# An antibody Fv against a Rhodospirillales thermonuclease family protein

The site on this thermonuclease family protein from Rhodospirillales posed a mixed chemical problem. A helix crowded with arginines and glutamates ran beside a patch of tryptophan, phenylalanine and proline, so an antibody had to cover nonpolar surface while accommodating charges that are costly to take out of water. Every structure and binding effect described here was computed rather than measured.

Target sequence: MRRVALLLLVIALPARAESLSGPARVIGGDRLEVAGRTLRLAGIDAPEPGQRCTRDGREYSCGRIAATALMDLTAGVTVACEILGAGDPAPARCRLPDGYDLSEGMVYTGWALAFPREDNPLLAQETIARERRHGLWRGRFVPPWKWRQTRAQERR

Starting Fv: VH: EVQLVESGGGLVQPGGSLRLSCAASGFSINIHSMHWVRQAPGKGLEWVASISVSADLTYYADSVKGRFTISADTSKNTAYLQMNSLRAEDTAVYYCAREPRFLNDLVVYALDYWGQGTLVTVSS VL: DIQMTQSPSSLSASVGDRVTITCRASQDIYDDLAWYQQKPGKAPKLLIYSATSLQSGVPSRFSGSRSGTDFTLTISSLQPEDFATYYCQQGYSDPLKWTFGQGTKVEIK

Predicted structure:
Amino acid sequence: MRRVALLLLVIALPARAESLSGPARVIGGDRLEVAGRTLRLAGIDAPEPGQRCTRDGREYSCGRIAATALMDLTAGVTVACEILGAGDPAPARCRLPDGYDLSEGMVYTGWALAFPREDNPLLAQETIARERRHGLWRGRFVPPWKWRQTRAQERR
Amino acid sequence: EVQLVESGGGLVQPGGSLRLSCAASGFSINIHSMHWVRQAPGKGLEWVASISVSADLTYYADSVKGRFTISADTSKNTAYLQMNSLRAEDTAVYYCAREPRFLNDLVVYALDYWGQGTLVTVSS
Amino acid sequence: DIQMTQSPSSLSASVGDRVTITCRASQDIYDDLAWYQQKPGKAPKLLIYSATSLQSGVPSRFSGSRSGTDFTLTISSLQPEDFATYYCQQGYSDPLKWTFGQGTKVEIK
Repeated sequence: MRRVALLLLVIALPARAESLSGPARVIGGDRLEVAGRTLRLAGIDAPEPGQRCTRDGREYSCGRIAATALMDLTAGVTVACEILGAGDPAPARCRLPDGYDLSEGMVYTGWALAFPREDNPLLAQETIARERRHGLWRGRFVPPWKWRQTRAQERR
Repeated sequence: EVQLVESGGGLVQPGGSLRLSCAASGFSINIHSMHWVRQAPGKGLEWVASISVSADLTYYADSVKGRFTISADTSKNTAYLQMNSLRAEDTAVYYCAREPRFLNDLVVYALDYWGQGTLVTVSS
Repeated sequence: DIQMTQSPSSLSASVGDRVTITCRASQDIYDDLAWYQQKPGKAPKLLIYSATSLQSGVPSRFSGSRSGTDFTLTISSLQPEDFATYYCQQGYSDPLKWTFGQGTKVEIK
């Protein structure tokens, strides 16, 4: 009777990026639900659903329009999302079937800003959107992160 | 403590070249636009050029297009104006100035900080 | 190109006077107008942005207003330190090509 030494090789598997795919349910200009999971588009910040902006001296619902812009990008297609971290909503990189990045699309159309502001490759697309007066850049707006900050202070 | 410091001005003959520098501190030029504005002796302000650094978009006044080149080096946080084929009418104080995305949390299209200027004299 | 026609070219006023400077755009520029103050031998200083918004640190005696393509800088009570040249600037042009008014020199009597 011979003892067979079973050498257990511990293989460190590479961490797999979690992926989700399916129709998008748009919650706001930077938030959507895919396959039952609430996601936040990485690298951007869009006006909040209740946020209002100004164009030509008149107020308008820029948060609702930003959500509509994301709805238009995702209408009738399967969205593929890579989960980039923990949280609810979880940060994600989401793409259309042709590979088009939704974060890039929202910034280029002027309905979201590059965020965070440091070392963000989407600053180039934001600069183009500003110079061409796309979306929000046709008028005046408070940055979404500042709008949330002001709203939190008011509830105190 | 936003600061802009111009350098590189001086006396040059017509047809000559100069390179102006604008060293920025207290902010990153990558998330702003940088402008050059000049003022001939006893005259008003004239916009010359701008660069939106993150997108590498450049714009020029008609009076300098084809002769001047605006550029930036983000590793040095510095903007430049290369001036070629200089003419007597290019004699001016050259200011660099910053265009922020926001002032007081509002979108703007204005120049909130200016350097003290550097004199360029083109003597025939 | 968008021309900015500034008037008057110069004026003289006493300390305490109300001073009004006008800038007219050759086309609609909405609120994309700024006002600058420049003292002799110094760089320009931003006073007003977006036609009516006061820059931080600028005294409240300065104000801006807009009526269509006509823009006004007002100094409600002129002070000795307000001796300067004032410029308007449009920031509306697409493609980008900014222009300044020709300036208004304010002399204190």

Residues were numbered sequentially along each chain, with no antibody scheme applied. In the starting model, heavy-chain CDR-H2 lay along target L123, T127 and E131, while CDR-H3 reached from target R130 across to W137, F141 and P143. The light chain met target D56, R133 and R140.

## 1. Heavy-chain S52→H and S54→T

Both mutations fell in CDR-H2, where S52 hydrogen-bonded to target E131, and S54 rested against target L123 while hydrogen-bonding to T127. The candidate ranked far lower than the starting design and was dropped. It could not be placed reliably on the target. Larger side chains may have crowded the helix, but the two effects could not be separated.

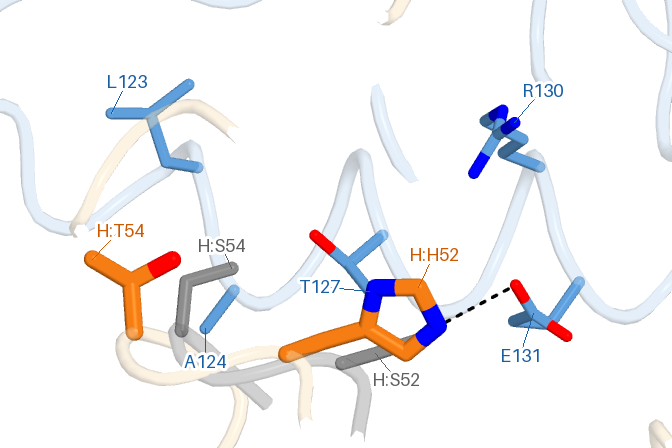
Heavy-chain S52→H and S54→T beside target L123, T127 and E131, with old side chains gray, new ones orange and target residues blue. Each close-up shows one of several predicted models, with close polar atoms joined by dashes; some don't hold up in repeat predictions, and the text doesn't count them.

## 2. Heavy-chain E99→N and light-chain L96→P

Heavy-chain E99 in CDR-H3 formed a salt bridge with target R130, whereas light-chain L96 in CDR-L3 only grazed target E131. Predicted binding was much weaker, so the starting design stayed. No dependable model of the complex emerged. Asparagine cannot supply a countercharge for the arginine, and proline could have distorted CDR-L3; either might have been responsible.

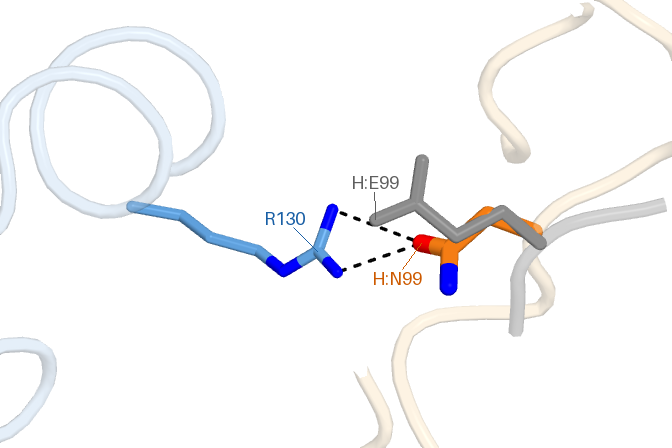
Heavy-chain E99→N with target R130.

## 3. Light-chain G91→S

G91 in CDR-L3 made a backbone hydrogen bond to target R133. With serine there, the candidate ranked higher and became the running best. The backbone bond persisted, and elsewhere heavy-chain F102 gained contact with target L113. Serine is less flexible than glycine and may have steadied the loop, although its own contacts did not explain the gain.

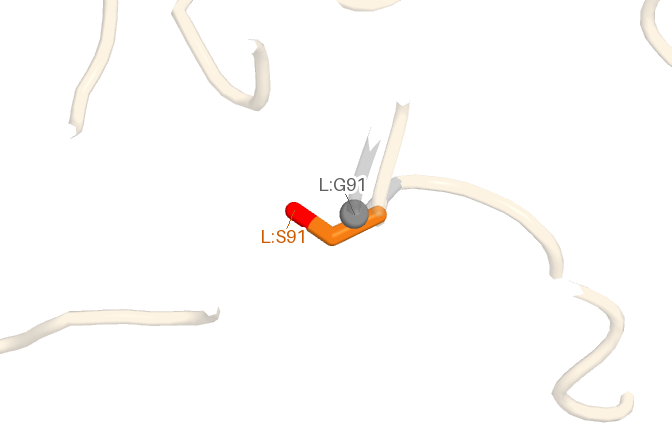
Light-chain G91→S, with no target residue near enough to be drawn.

## 4. Heavy-chain V107→P

In CDR-H3, V107 sat against target W137, R140 and F141. The predicted effect of proline was positive, and it joined light-chain S91 in the running best. P107 kept the same neighbours, while heavy-chain R101 reached target W137 and heavy-chain Y109 hydrogen-bonded to the backbone of target R130. Light-chain D32 and S50 lost their polar links to target R140, and the recent contact with target L113 disappeared. The proline ring plausibly held the loop in a suitable shape while preserving nonpolar contact.

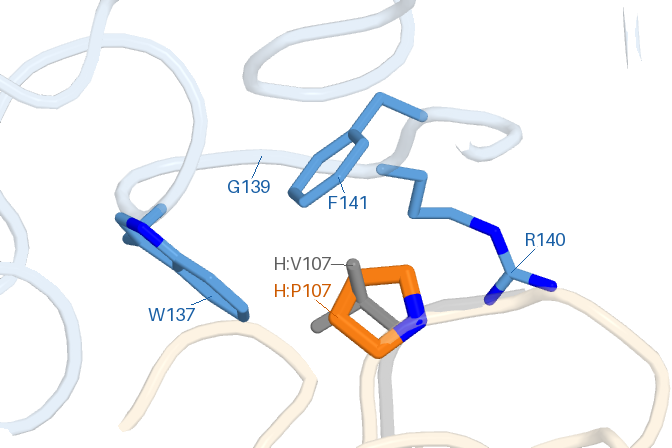
Heavy-chain V107→P beside target W137, R140 and F141.

## 5. Heavy-chain F102→T

The ring of F102, also in CDR-H3, nestled among target W137, F141 and P143. This candidate ranked far below the running best and was discarded. Its position on the target was too uncertain for contacts to be read. A short, partly polar threonine probably could not cover the hydrophobic surface that the phenyl ring had occupied.

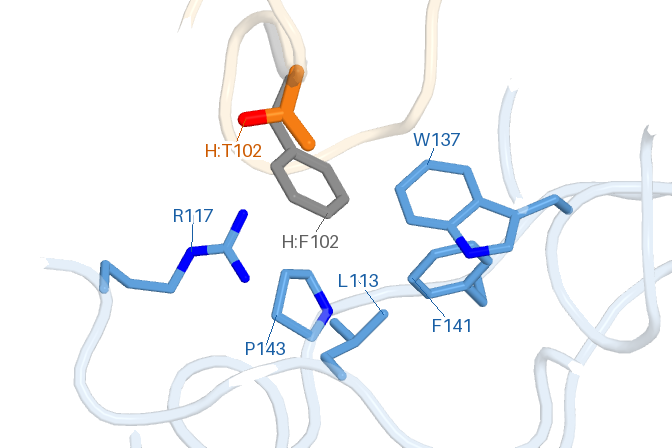
Heavy-chain F102→T with target W137, F141 and P143.

## 6. Heavy-chain R101→F

R101 in CDR-H3 formed a salt bridge with target E126, hydrogen-bonded to T127 and leaned on R130 and W137, close to the positive charges of target R117 and R130. Phenylalanine made predicted binding far weaker and was not kept. The ring touched target E126, T127, R130 and W137 but made no polar bonds. Heavy-chain A55 also lost target A124, and heavy-chain Y109 its bond to the target R130 backbone. The arginine's polar interactions apparently outweighed any repulsion it suffered.

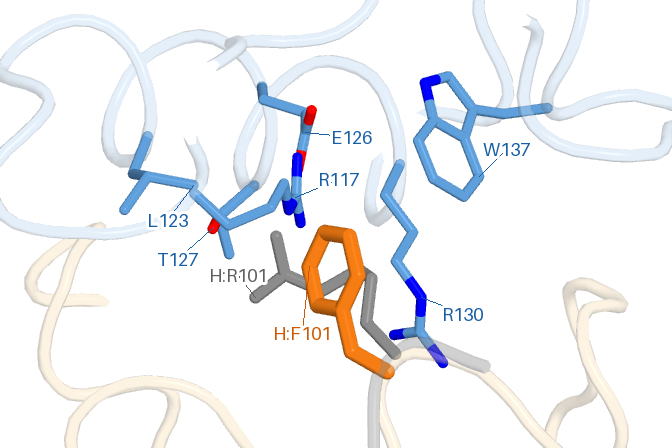
Heavy-chain R101→F among target R117, E126, T127, R130 and W137.

## 7. Heavy-chain H32→D and light-chain Y30→E

Heavy-chain H32 in CDR-H1 had no persistent contact with the target, and light-chain Y30 in CDR-L1 lay against target D56. Together the mutations had a positive predicted effect, and both were carried forward.

The contacts did not account for this. Heavy-chain D32 still had no steady partner, light-chain E30 put a negative charge near target D56, and heavy-chain E99 now sat near the similarly charged target E131. Heavy-chain Y59 and Y109 lost hydrogen bonds as well. A more acidic antibody may have suited this arginine-rich site overall, but neither mutation could be credited alone.

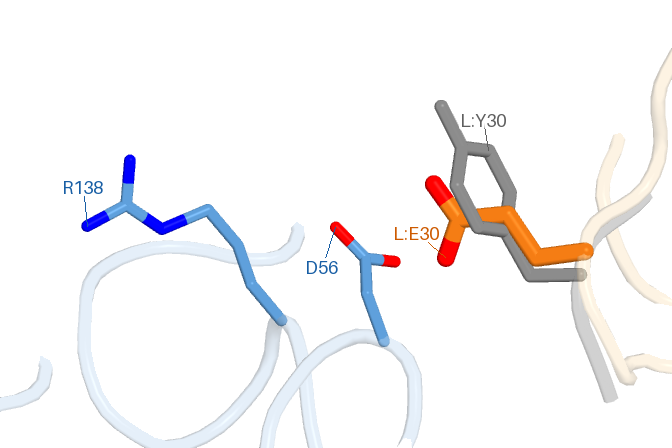
Light-chain Y30→E near target D56 and R138.

## 8. Light-chain E30→D

This mutation shortened the new CDR-L1 glutamate, which lay near target D56, by a methylene group. Predicted binding was essentially unchanged, and the running best retained E30. Aspartate remained close to the same target acid, suggesting that the exact reach of the carboxylate mattered little.

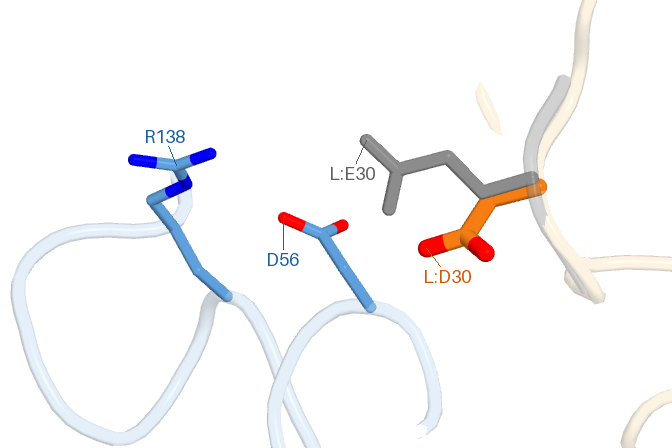
Light-chain E30→D near target D56 and R138.

## 9. Heavy-chain Y59→W and D105→E

Y59 in CDR-H2 just brushed target E131, while D105 in CDR-H3 rested against target K146. The pair ranked lower than the running best and was set aside. W59 pressed more fully on target E131, but E105 only skimmed target F141, V142, P143 and K146. Heavy-chain S52 lost its hydrogen bond to target E131, and heavy-chain A55 its contact with target A124. The indole may have nudged CDR-H2 out of place, though the looser fit at position 105 could also have contributed.

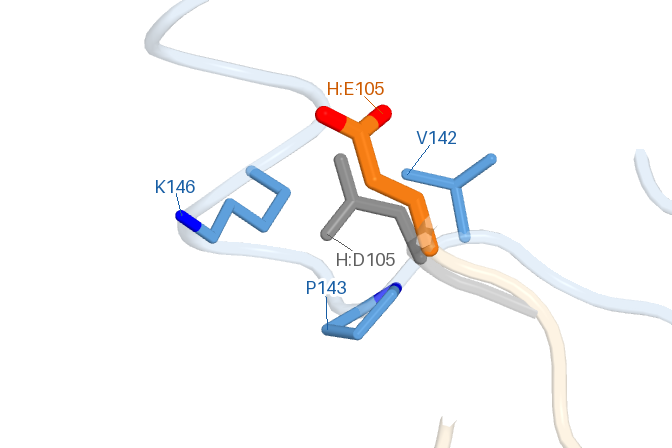
Heavy-chain D105→E beside target V142, P143 and K146.

## 10. Heavy-chain S52→Q and light-chain S91→Y

Heavy-chain S52 hydrogen-bonded to target E131, and light-chain S91 held target R133 through a backbone bond. The predicted effect was strongly negative, so both serines stayed. Q52 ended up in faint contact with target R140, Y91 had no lasting partner, and heavy-chain V108 lost its backbone bond to target R130. This looked like a shift of the whole antibody, perhaps because one or both positions lacked room for a large side chain.

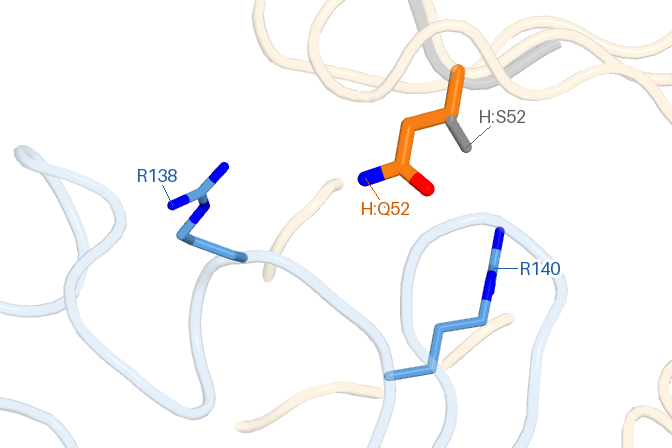
Heavy-chain S52→Q with target R138 and R140, the old binder superimposed on the new pose.

## 11. Heavy-chain F102→M

Here a flexible, nonpolar side chain replaced the ring lying against target W137, F141 and P143. The candidate ranked much lower, leaving the running best as it was. Methionine still reached target W137 and F141 but missed P143. New backbone bonds from heavy-chain P100 and R101 to target R130, and a contact between heavy-chain D105 and target V142, did not compensate. Hydrophobicity alone seemed insufficient without the flat ring.

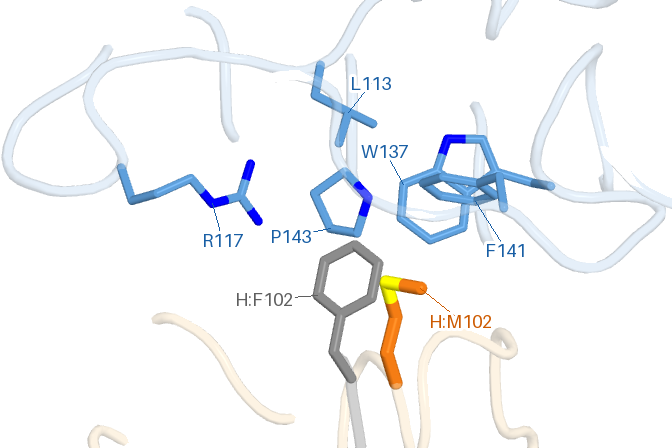
Heavy-chain F102→M with target W137, F141 and P143.

## 12. Heavy-chain F102→Y

Tyrosine added a hydroxyl to that same ring between target W137, F141 and P143. Predicted binding came out far weaker, and phenylalanine was retained. Y102 kept only target P143, although heavy-chain Y59, P100 and Y109 gained hydrogen bonds elsewhere. The hydroxyl was probably too bulky or polar for the patch. Taken with threonine and methionine, this pointed to a close fit for phenylalanine itself.

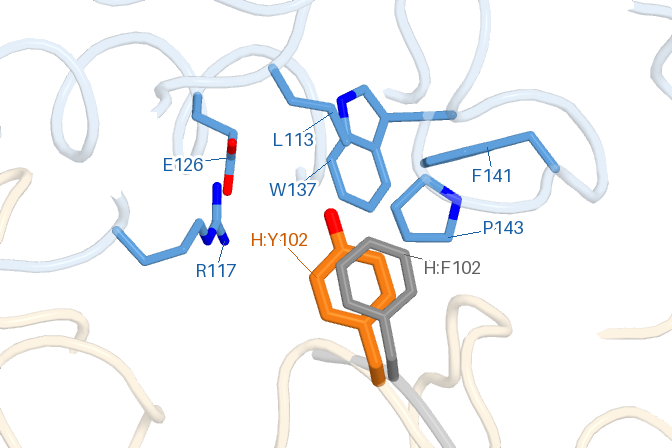
Heavy-chain F102→Y with target E126, W137, F141 and P143.

## 13. Heavy-chain R101→F and light-chain D94→Y

Heavy-chain R101 still bonded to target E126 and T127, while light-chain D94 in CDR-L3 scarcely reached target E131 and R132. The combination had a large negative predicted effect and was rejected. Y94 settled against both of its neighbours and hydrogen-bonded to target R132. F101 touched target E126, R130 and W137 without the arginine's polar bonds, and heavy-chain S52 lost its bond to target E131. Given candidate 6, R101→F was the likelier cause, and the value of D94→Y remained unknown.

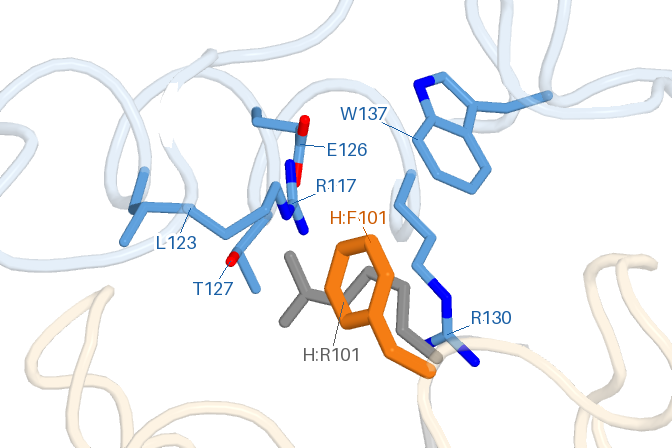
Heavy-chain R101→F beside target E126, T127, R130 and W137.

## 14. Light-chain E30→R

This mutation reversed the charge of the CDR-L1 glutamate near target D56. The candidate ranked about level with the running best, which kept E30. Arginine formed a salt bridge with target D56, while heavy-chain S52 lost its hydrogen bond to target E131. These changes may have cancelled, but the similar results for glutamate, aspartate and arginine more simply suggested a position indifferent to charge.

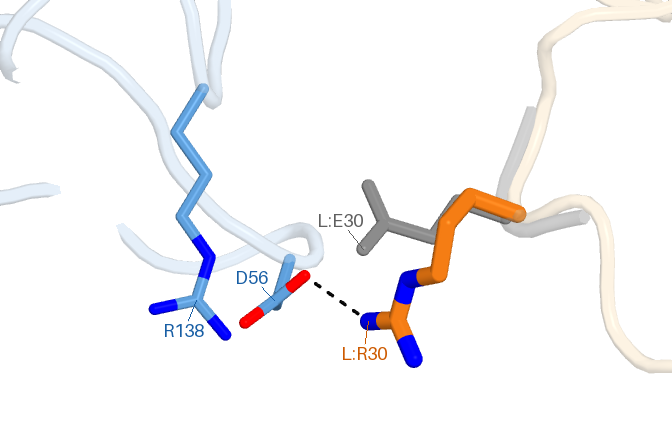
Light-chain E30→R near target D56 and R138.

## The final design and what the target favored

The best design overall was candidate 7, which ranked far higher than the start. It carried heavy-chain H32→D and V107→P together with light-chain Y30→E and G91→S, and its interface was predicted with confidence.

Final Fv: VH: EVQLVESGGGLVQPGGSLRLSCAASGFSINIDSMHWVRQAPGKGLEWVASISVSADLTYYADSVKGRFTISADTSKNTAYLQMNSLRAEDTAVYYCAREPRFLNDLPVYALDYWGQGTLVTVSS VL: DIQMTQSPSSLSASVGDRVTITCRASQDIEDDLAWYQQKPGKAPKLLIYSATSLQSGVPSRFSGSRSGTDFTLTISSLQPEDFATYYCQQSYSDPLKWTFGQGTKVEIK

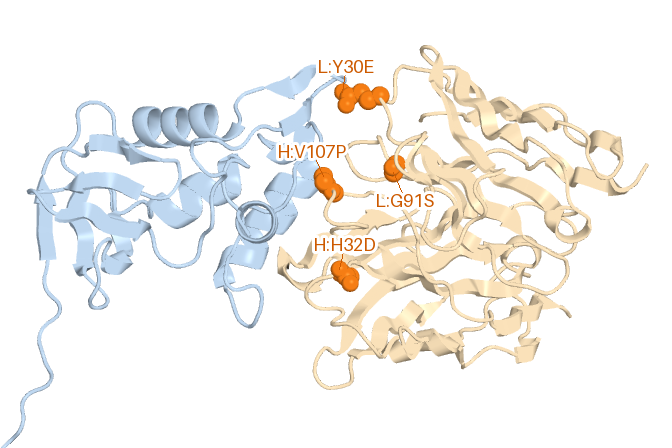
The whole final complex, with the target pale blue, the binder pale orange and side chains that differ from the start as orange spheres.

The predictions favored an interface built around heavy-chain CDR-H3. They called for phenylalanine at 102 against target W137, F141 and P143, arginine at 101 to bond with target E126 and T127, and proline over valine at 107. An acid at heavy-chain 99, facing target R130, and small serines at heavy-chain 52 and 54 also seemed worth keeping, although that evidence came only from paired mutations.

On the light chain, serine was preferred to glycine at 91, and the final model had D31 and D32 paired with target R140 and R133, respectively. Light-chain 30 accepted either charge. The predictions argued against replacing the phenyl ring at heavy-chain 102, trading the central polar bonds for nonpolar contact and, less certainly, adding bulk in CDR-H2. New hydrogen bonds elsewhere did not rescue candidates that gave up heavy-chain R101 or F102.